Editing a nanobody against a cupin domain protein

The target is a cupin type-2 domain-containing protein from unclassified Methanomicrobiales.

Target sequence: MDIQNLFRRVEEAPVDQKTGIRITRITGDEHFSLFAAEIAPQTKLRPHYHESGIEIYQIIEGTGTMKTGRQENGTPVWSEEFPVSRGDCFTIKEGMVHQLANHGSEPLMAAFICPPSHLEGDRFFIA

Starting nanobody, numbered sequentially along the chain: DVQLQASGGGSVQAGGSLRLSCVASQNLFTYVPMGWYRQVPGSQRERVALILDDSIKYAGSVEGRFTISRDNAKNSIYLQMNNLKPEDSAVYYCRADFADEYWGQGTQVTVSS

In silico complex, binder last:
């Protein structure tokens, strides 16, 4: 059994200098993997969707906003926006466009479980 | 800003070999997926090979002929292409799947009969 510490793994991960976001795989296999991201204050992920499989999110630290919707001709059409905070868990379903954003002054850390393809070839950015 | 620079394309006869290289401007190696895609005019880009940690995946059409590899010290991934066929002709792109997606500029591979 290989024990990984989510906080240490994210801290060691490189920062995407364009976005200010750290993101990496923590553990898992070819069917399911646990990923984690640290989102700097005043920073949001680019809207995207996946064609196959769900993502189960858990907010580890901080607060933020999760937008969900669909896309029309490469533009997001937002249906719902939820405040999220430490301990919140939720599911992003197949085809659902989503964007996690940190509008606060502290880092936002989220973990998510999904097929590893969601951070490989099954991730389609829009806008 | 992550920059990817692909090179090593060229022209070769069927049955020949080429090796593509992609250099990243940032150390990404064990943390994010990286890979090779290719595109022919009029078609969508298709995934050819992918590497994350020790996990490697290939498109069925290239398995057994192409090998993806990584050199962490050089911030590079490679695609060794053996037994090339005319249908392998395409522009080949490297990609890094970070917080955003990052693409190299592409390198042309042309395989003649």
């Amino acid at each position: 059994m290989d024990i990984q510490n989510l906080f240490r793994r994210v801290e060691e991960a490189p920062v995407d200098q364009k976005t200010g976001i750290r993101i990496t795989r923590i553990t898992g296999d070819e069917h399911f993997s646990l990923f984690a991201a640290e989102i700097a204050p005043q920073t949001k992920l680019r809207p995207h969707y996946h064609e196959s499989g769900i993502e189960i999110y858990q907010i580890i630290e901080g607060t933020g906003t999760m937008k969900t919707g669909r896309q029309e001709n490469g533009t997001p059409v937002w249906s719902e926006e939820f405040p999220v905070s430490r301990g919140d868990c939720f599911t992003i379903k197949e085809g659902m466009v989503h964007q996690l954003a940190n509008h606060g002054s502290e880092p936002l850390m989220a973990a998510f479980i999904c097929p590893p393809s969601h951070l490989e070839g099954d991730r389609f950015f829009i806008a | 800003d992550v920059q990817l620079q692909a090179s090593g394309g060229g022209s070769v006869q069927a049955g020949g070999s080429l090796r593509l290289s992609c250099v990243a401007s940032q150390n990404l190696f064990t943390y994010v997926p990286m890979g090779w895609y290719r595109q022919v005019p009029g078609s969508q880009r298709e995934r050819v090979a992918l590497i994350l940690d020790d996990s490697i995946k290939y498109a069925g059409s290239v398995e057994g002929r192409f090998t993806i590899s990584r050199d962490n010290a050089k911030n590079s991934i490679y695609l060794q292409m053996n037994n090339l066929k005319p249908e392998d002709s395409a522009v080949y792109y490297c990609r890094a799947d970070f917080a955003d997606e990052y693409w190299g500029q592409g390198t042309q591979v042309t395989v003649s009969s």

All structures here are computed, and every statement about binding is a prediction from a modeled interface, not a measurement.

The first mutant, P33L with D53L, is expected to be a far weaker binder than the starting design. In the nanobody, P33 of CDR1 rests against target E120, and D53 of CDR2 forms a salt bridge with target R25. Leucine cannot supply that charge, though the mutant's placement is too uncertain to show which edit matters more.

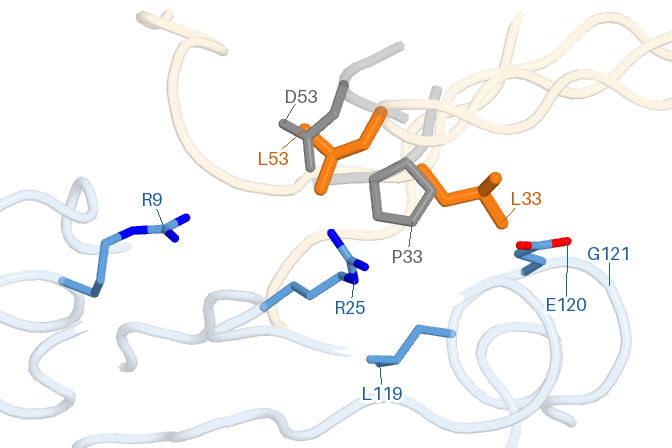
P33L and D53L near target R25 and E120, with old side chains gray, new ones orange and target residues blue. In every panel, a dashed line is a polar contact in that particular model; the discussion ignores those that don't recur across predictions.

With F98E and Y102N, both in CDR3, predicted affinity is much lower, and no reliable binding geometry emerges. F98 lies against target P14, V15, D16 and I23, while Y102 hydrogen bonds to D16 and leans on K18. Glutamate would bring a negative charge onto a partly hydrophobic patch beside an aspartate, and asparagine lacks tyrosine's reach.

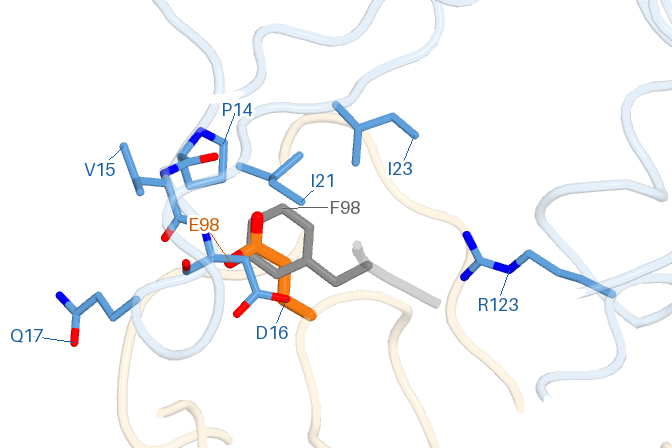
F98E laid onto the earlier design's pose, near target P14, V15, D16 and I23.

F98N with Y102L gives a lower predicted affinity, again without a dependable structure. Neither edit adds charge, so repulsion alone is unlikely to explain the trouble at these positions. Asparagine offers little nonpolar surface, and leucine has no hydroxyl for target D16.

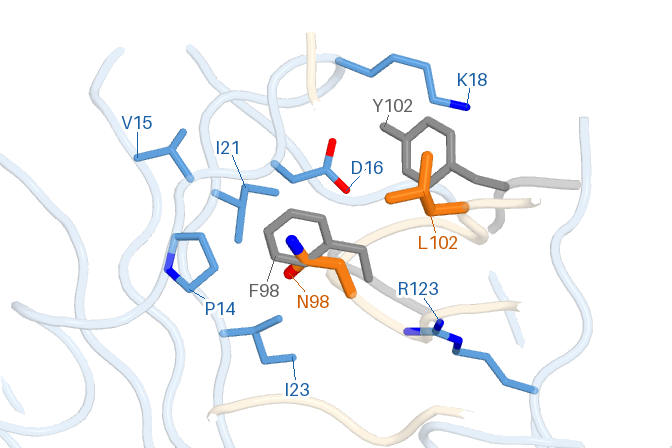
F98N and Y102L near target P14, D16, K18 and I23.

The mutant carrying L28I and Y102F is expected to bind far more weakly. L28 in CDR1 only grazes target P14, and phenylalanine keeps the ring at 102 while removing its hydroxyl. That makes the hydrogen bond to target D16 the natural suspect, but the model cannot place this mutant with confidence, and L28I may contribute.

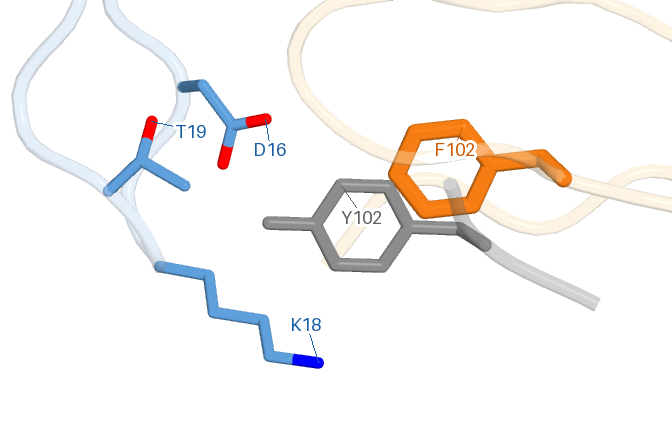
Y102F beside target D16, K18 and T19.

S55D with F98M raises predicted affinity and becomes the incumbent. S55 in CDR2 has no lasting contact, whereas D55 joins D53 in pairing with target R25. M98 keeps the packing on target P14 and D16 and the backbone hydrogen bond to R123, while giving up V15 and I23. Nearby, the nanobody's Y31 gains a hydrogen bond to target E12 and its V32 meets P14. The new salt bridge is a plausible source of the gain, though the edits are not tested separately.

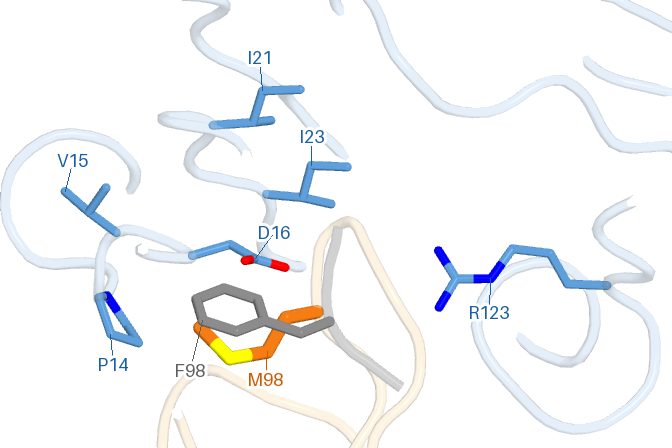
F98M among target P14, V15, D16, I23 and R123.

Y31I and P33T, both in CDR1, make what is expected to be a weaker binder than the incumbent. Isoleucine still covers target R9, E12, A13 and P14, but loses tyrosine's hydrogen bond to E12. Threonine scarcely reaches target E120, where proline sits against both L119 and E120, and the nanobody's D97 also loses its packing on E120. Both sites seem to loosen.

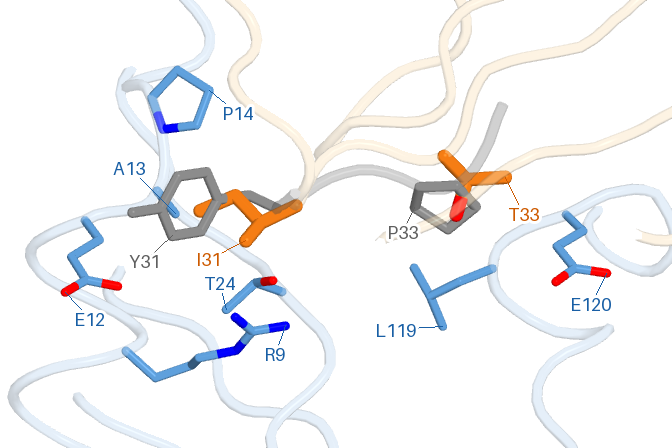
Y31I and P33T with target R9, E12, P14, L119 and E120.

Predicted affinity falls sharply for P33M with Y102T. Methionine retains target E120 and trades L119 for P116, but gives up proline's restraint on the backbone. Threonine appears too short to reach target D16 and makes no persistent contact, and the salt bridge from the nanobody's D100 to target K18 disappears too.

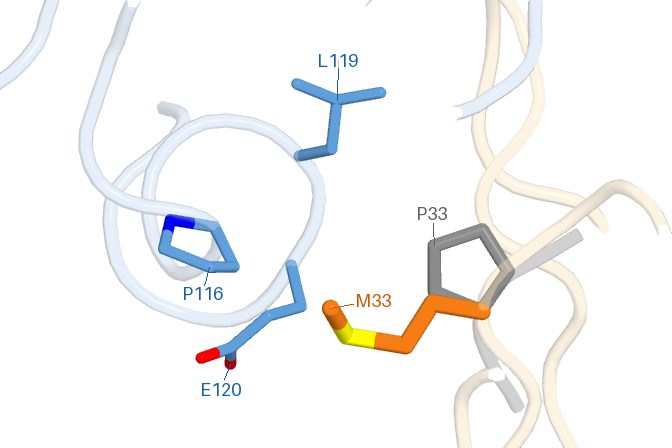
P33M against target P116, L119 and E120.

The next mutant, D53S with R95Y, is expected to be a weaker binder. In the incumbent, D53 pairs with both target R9 and R25, and serine merely brushes them. Tyrosine at 95 in CDR3 keeps the hydrogen bond to the target E120 backbone and removes a positive charge near target R123. Any relief from that is apparently outweighed by the missing salt bridges, along with the loss of D97's packing on target E120 and M98's backbone bond to target R123.

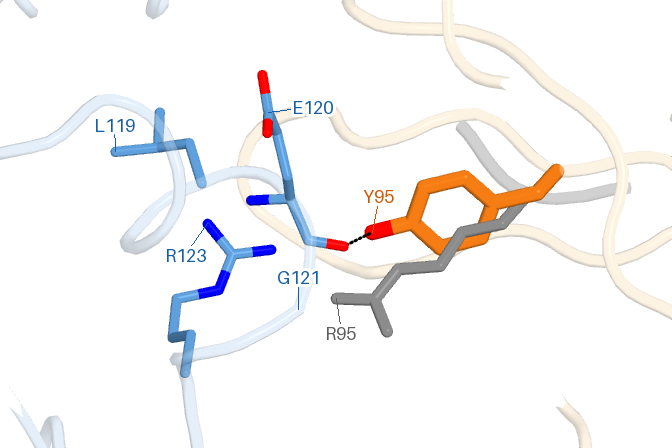
R95Y near target L119, E120, G121 and R123.

L52E with D97K brings a much lower predicted affinity and no trustworthy model of the complex. L52 in CDR2 lies along target R25, and D97 in CDR3 touches target L119 and E120 while pairing with R123. Lysine would turn that attraction to R123 into repulsion. Glutamate might seem suited to R25, but D53 and D55 already supply negative charge there.

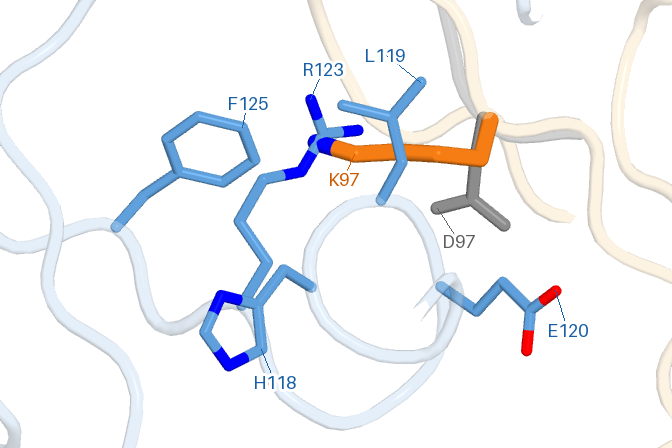
D97K laid onto the earlier design's pose, near target L119, E120 and R123.

Combining D55R and M98G is expected to weaken binding greatly. Arginine puts a positive charge where aspartate pairs with target R25, and glycine removes the side chain covering target P14 and D16. Either could be costly, and the structure is too uncertain to tell them apart.

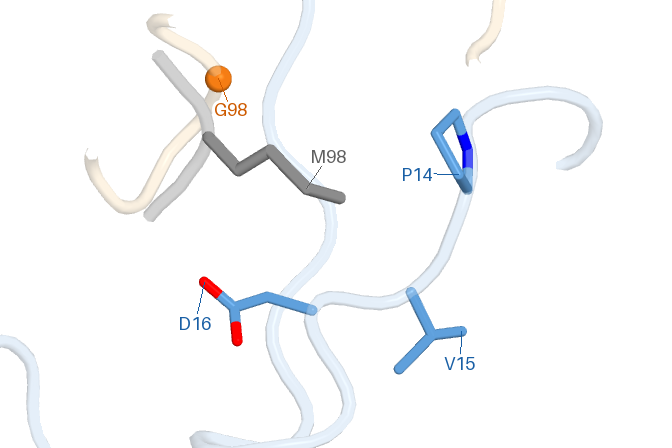
M98G laid onto the earlier design's pose, beside target P14, V15 and D16.

For L52Y with R95Y, predicted affinity is lower. Y52 stays against target R25 and adds a hydrogen bond to its backbone. Y95, however, loses arginine's bond to the target E120 backbone, which the nanobody's Y37 now engages, and D97 no longer packs on E120. That last loss occurs in both R95Y mutants, suggesting that arginine helps organize this corner.

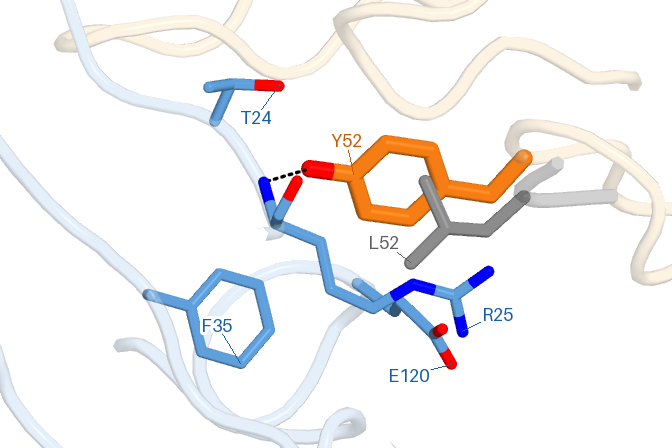
L52Y near target T24, R25 and F35.

Y31M with D100L is expected to be a stronger binder, and it takes over as the incumbent. M31 packs on target R9, E12, A13 and T24, without tyrosine's hydrogen bonds or its contact with P14. In CDR3, L100 gives up salt bridges to target K18 and R46, keeps the backbone bond to D16, and lies against K18, T19, R46 and F125. Lysine and arginine have long nonpolar stems, so leucine may gain more by covering them and F125 than aspartate gains from exposed charge pairs. The credit could belong to either edit.

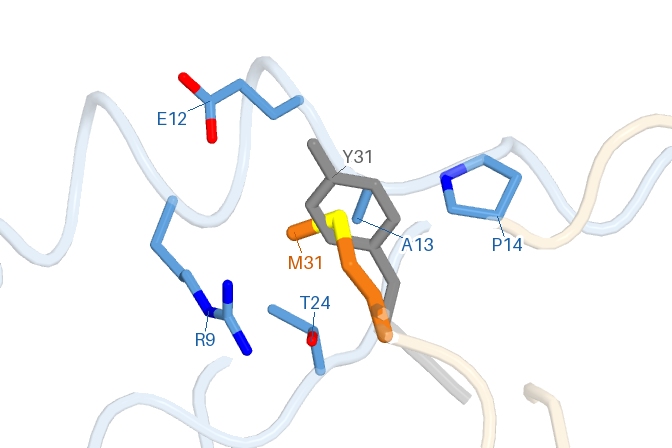
Y31M among target R9, E12, A13, P14 and T24.

Predicted affinity drops with L28V and A99G. Valine makes firmer contact with target P14, but glycine in CDR3 loses alanine's packing on target D16, T19 and I21 and its backbone bond to D16. The neighboring R95 and M98 also lose their hydrogen bonds to the target. Glycine probably lets the loop slip, and new contacts from the nanobody's P33 and L52 do not compensate.

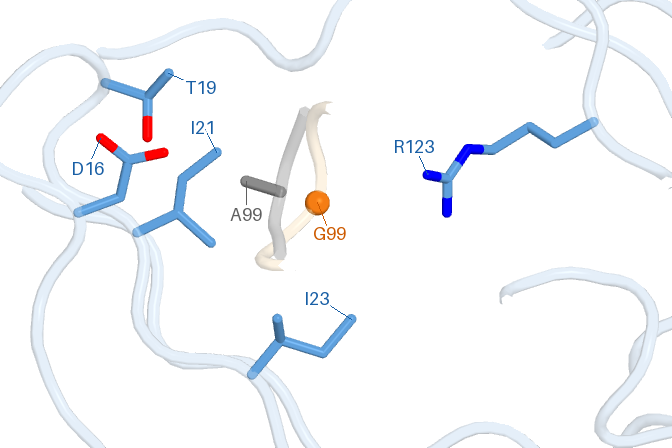
A99G near target D16, T19, I21, I23 and R123.

D55Q paired with R95H is expected to give a weaker binder. Neutral glutamine forfeits the salt bridge to target R25, and histidine makes no sustained contact. The nanobody's R47 and D97 pick up hydrogen bonds to the target E120 backbone, but D97's packing on E120 is lost, as with the other replacements of R95.

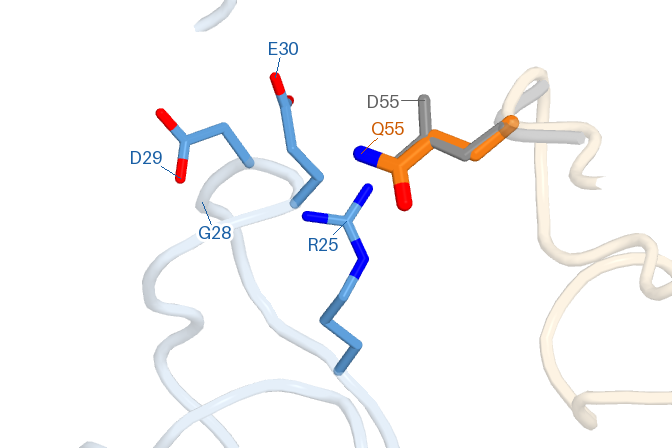
D55Q near target R25, G28, D29 and E30.

M31E with M98F has a far lower predicted affinity. Glutamate abandons methionine's packing on target R9, E12 and A13 and only skims T24, perhaps repelled by E12. The restored F98 touches target D16 but misses P14, and the nanobody's D53 loses its salt bridge to target R9. Since the starting design accommodates F98, the acid at 31 is the likelier cause.

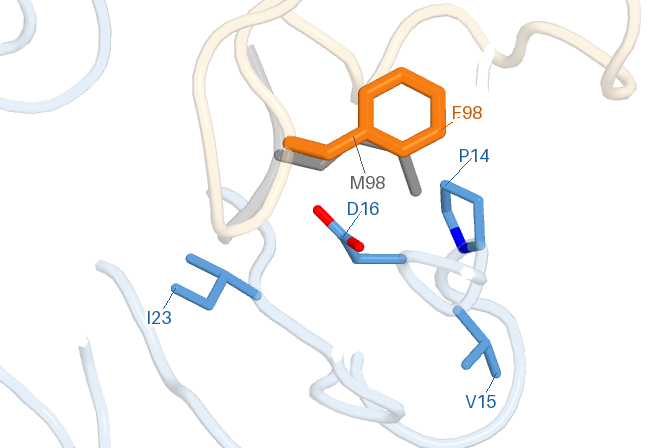
M98F beside target P14, V15, D16 and I23.

With M31H and M34A, both in CDR1, predicted affinity is higher, and this mutant becomes the incumbent. Histidine sits against target E12, A13, P14 and T24, hydrogen bonds to T24, and makes a backbone-to-backbone bond with R25. The nanobody's V2, Q26 and T30 gain contacts with target D16, P14 and R9 respectively, while V32 and M98 leave P14 and D53 loses its salt bridge to R9. A ring that both packs and hydrogen bonds seems well suited here. Position 34 has no regular target contact before or after, so any effect of it is presumably indirect.

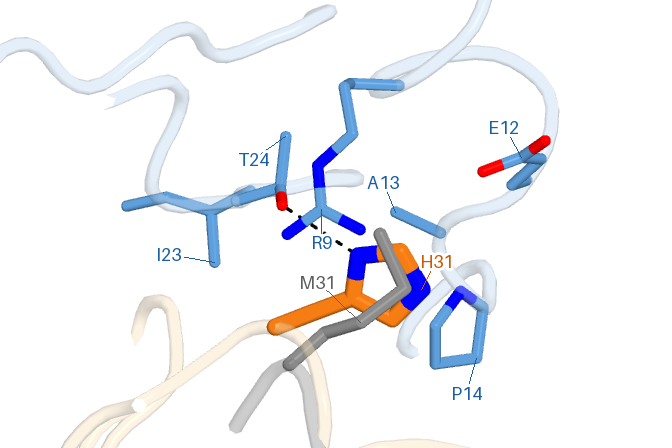
M31H among target E12, A13, P14 and T24.

This incumbent is the best design of the run and is expected to be a far stronger binder than the start. It carries Y31H, M34A, S55D, F98M and D100L.

Final sequence: DVQLQASGGGSVQAGGSLRLSCVASQNLFTHVPAGWYRQVPGSQRERVALILDDDIKYAGSVEGRFTISRDNAKNSIYLQMNNLKPEDSAVYYCRADMALEYWGQGTQVTVSS

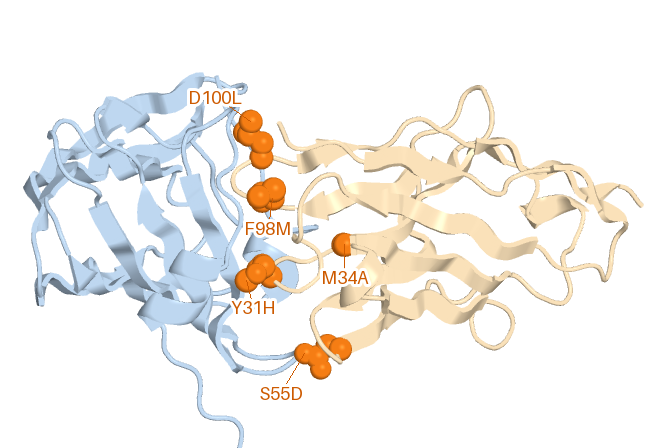
The final complex, with the target pale blue, the nanobody pale orange and the side chains that differ from the start as orange spheres.

The predictions favor a binder that meets target R25 with aspartates at 53 and 55, and with leucine alongside at 52. At 31 they favor histidine, or methionine, against target E12, A13 and T24. Around target L119 and E120, they favor keeping P33, R95 and D97. The rest of CDR3 does best with methionine at 98, bonded through its backbone to target R123, alanine at 99 against I21, leucine at 100 over K18, T19, R46 and F125, and tyrosine at 102 to hydrogen bond with D16.

The changes to avoid are removing the acids at 53 or 55, placing positive charge at 55 or 97, glutamate at 31, 52 or 98, asparagine at 98, glycine at 98 or 99, and replacing P33, R95 or Y102. Because every mutant carries paired edits, each of these preferences is an inference from the modeled contacts and outcomes together.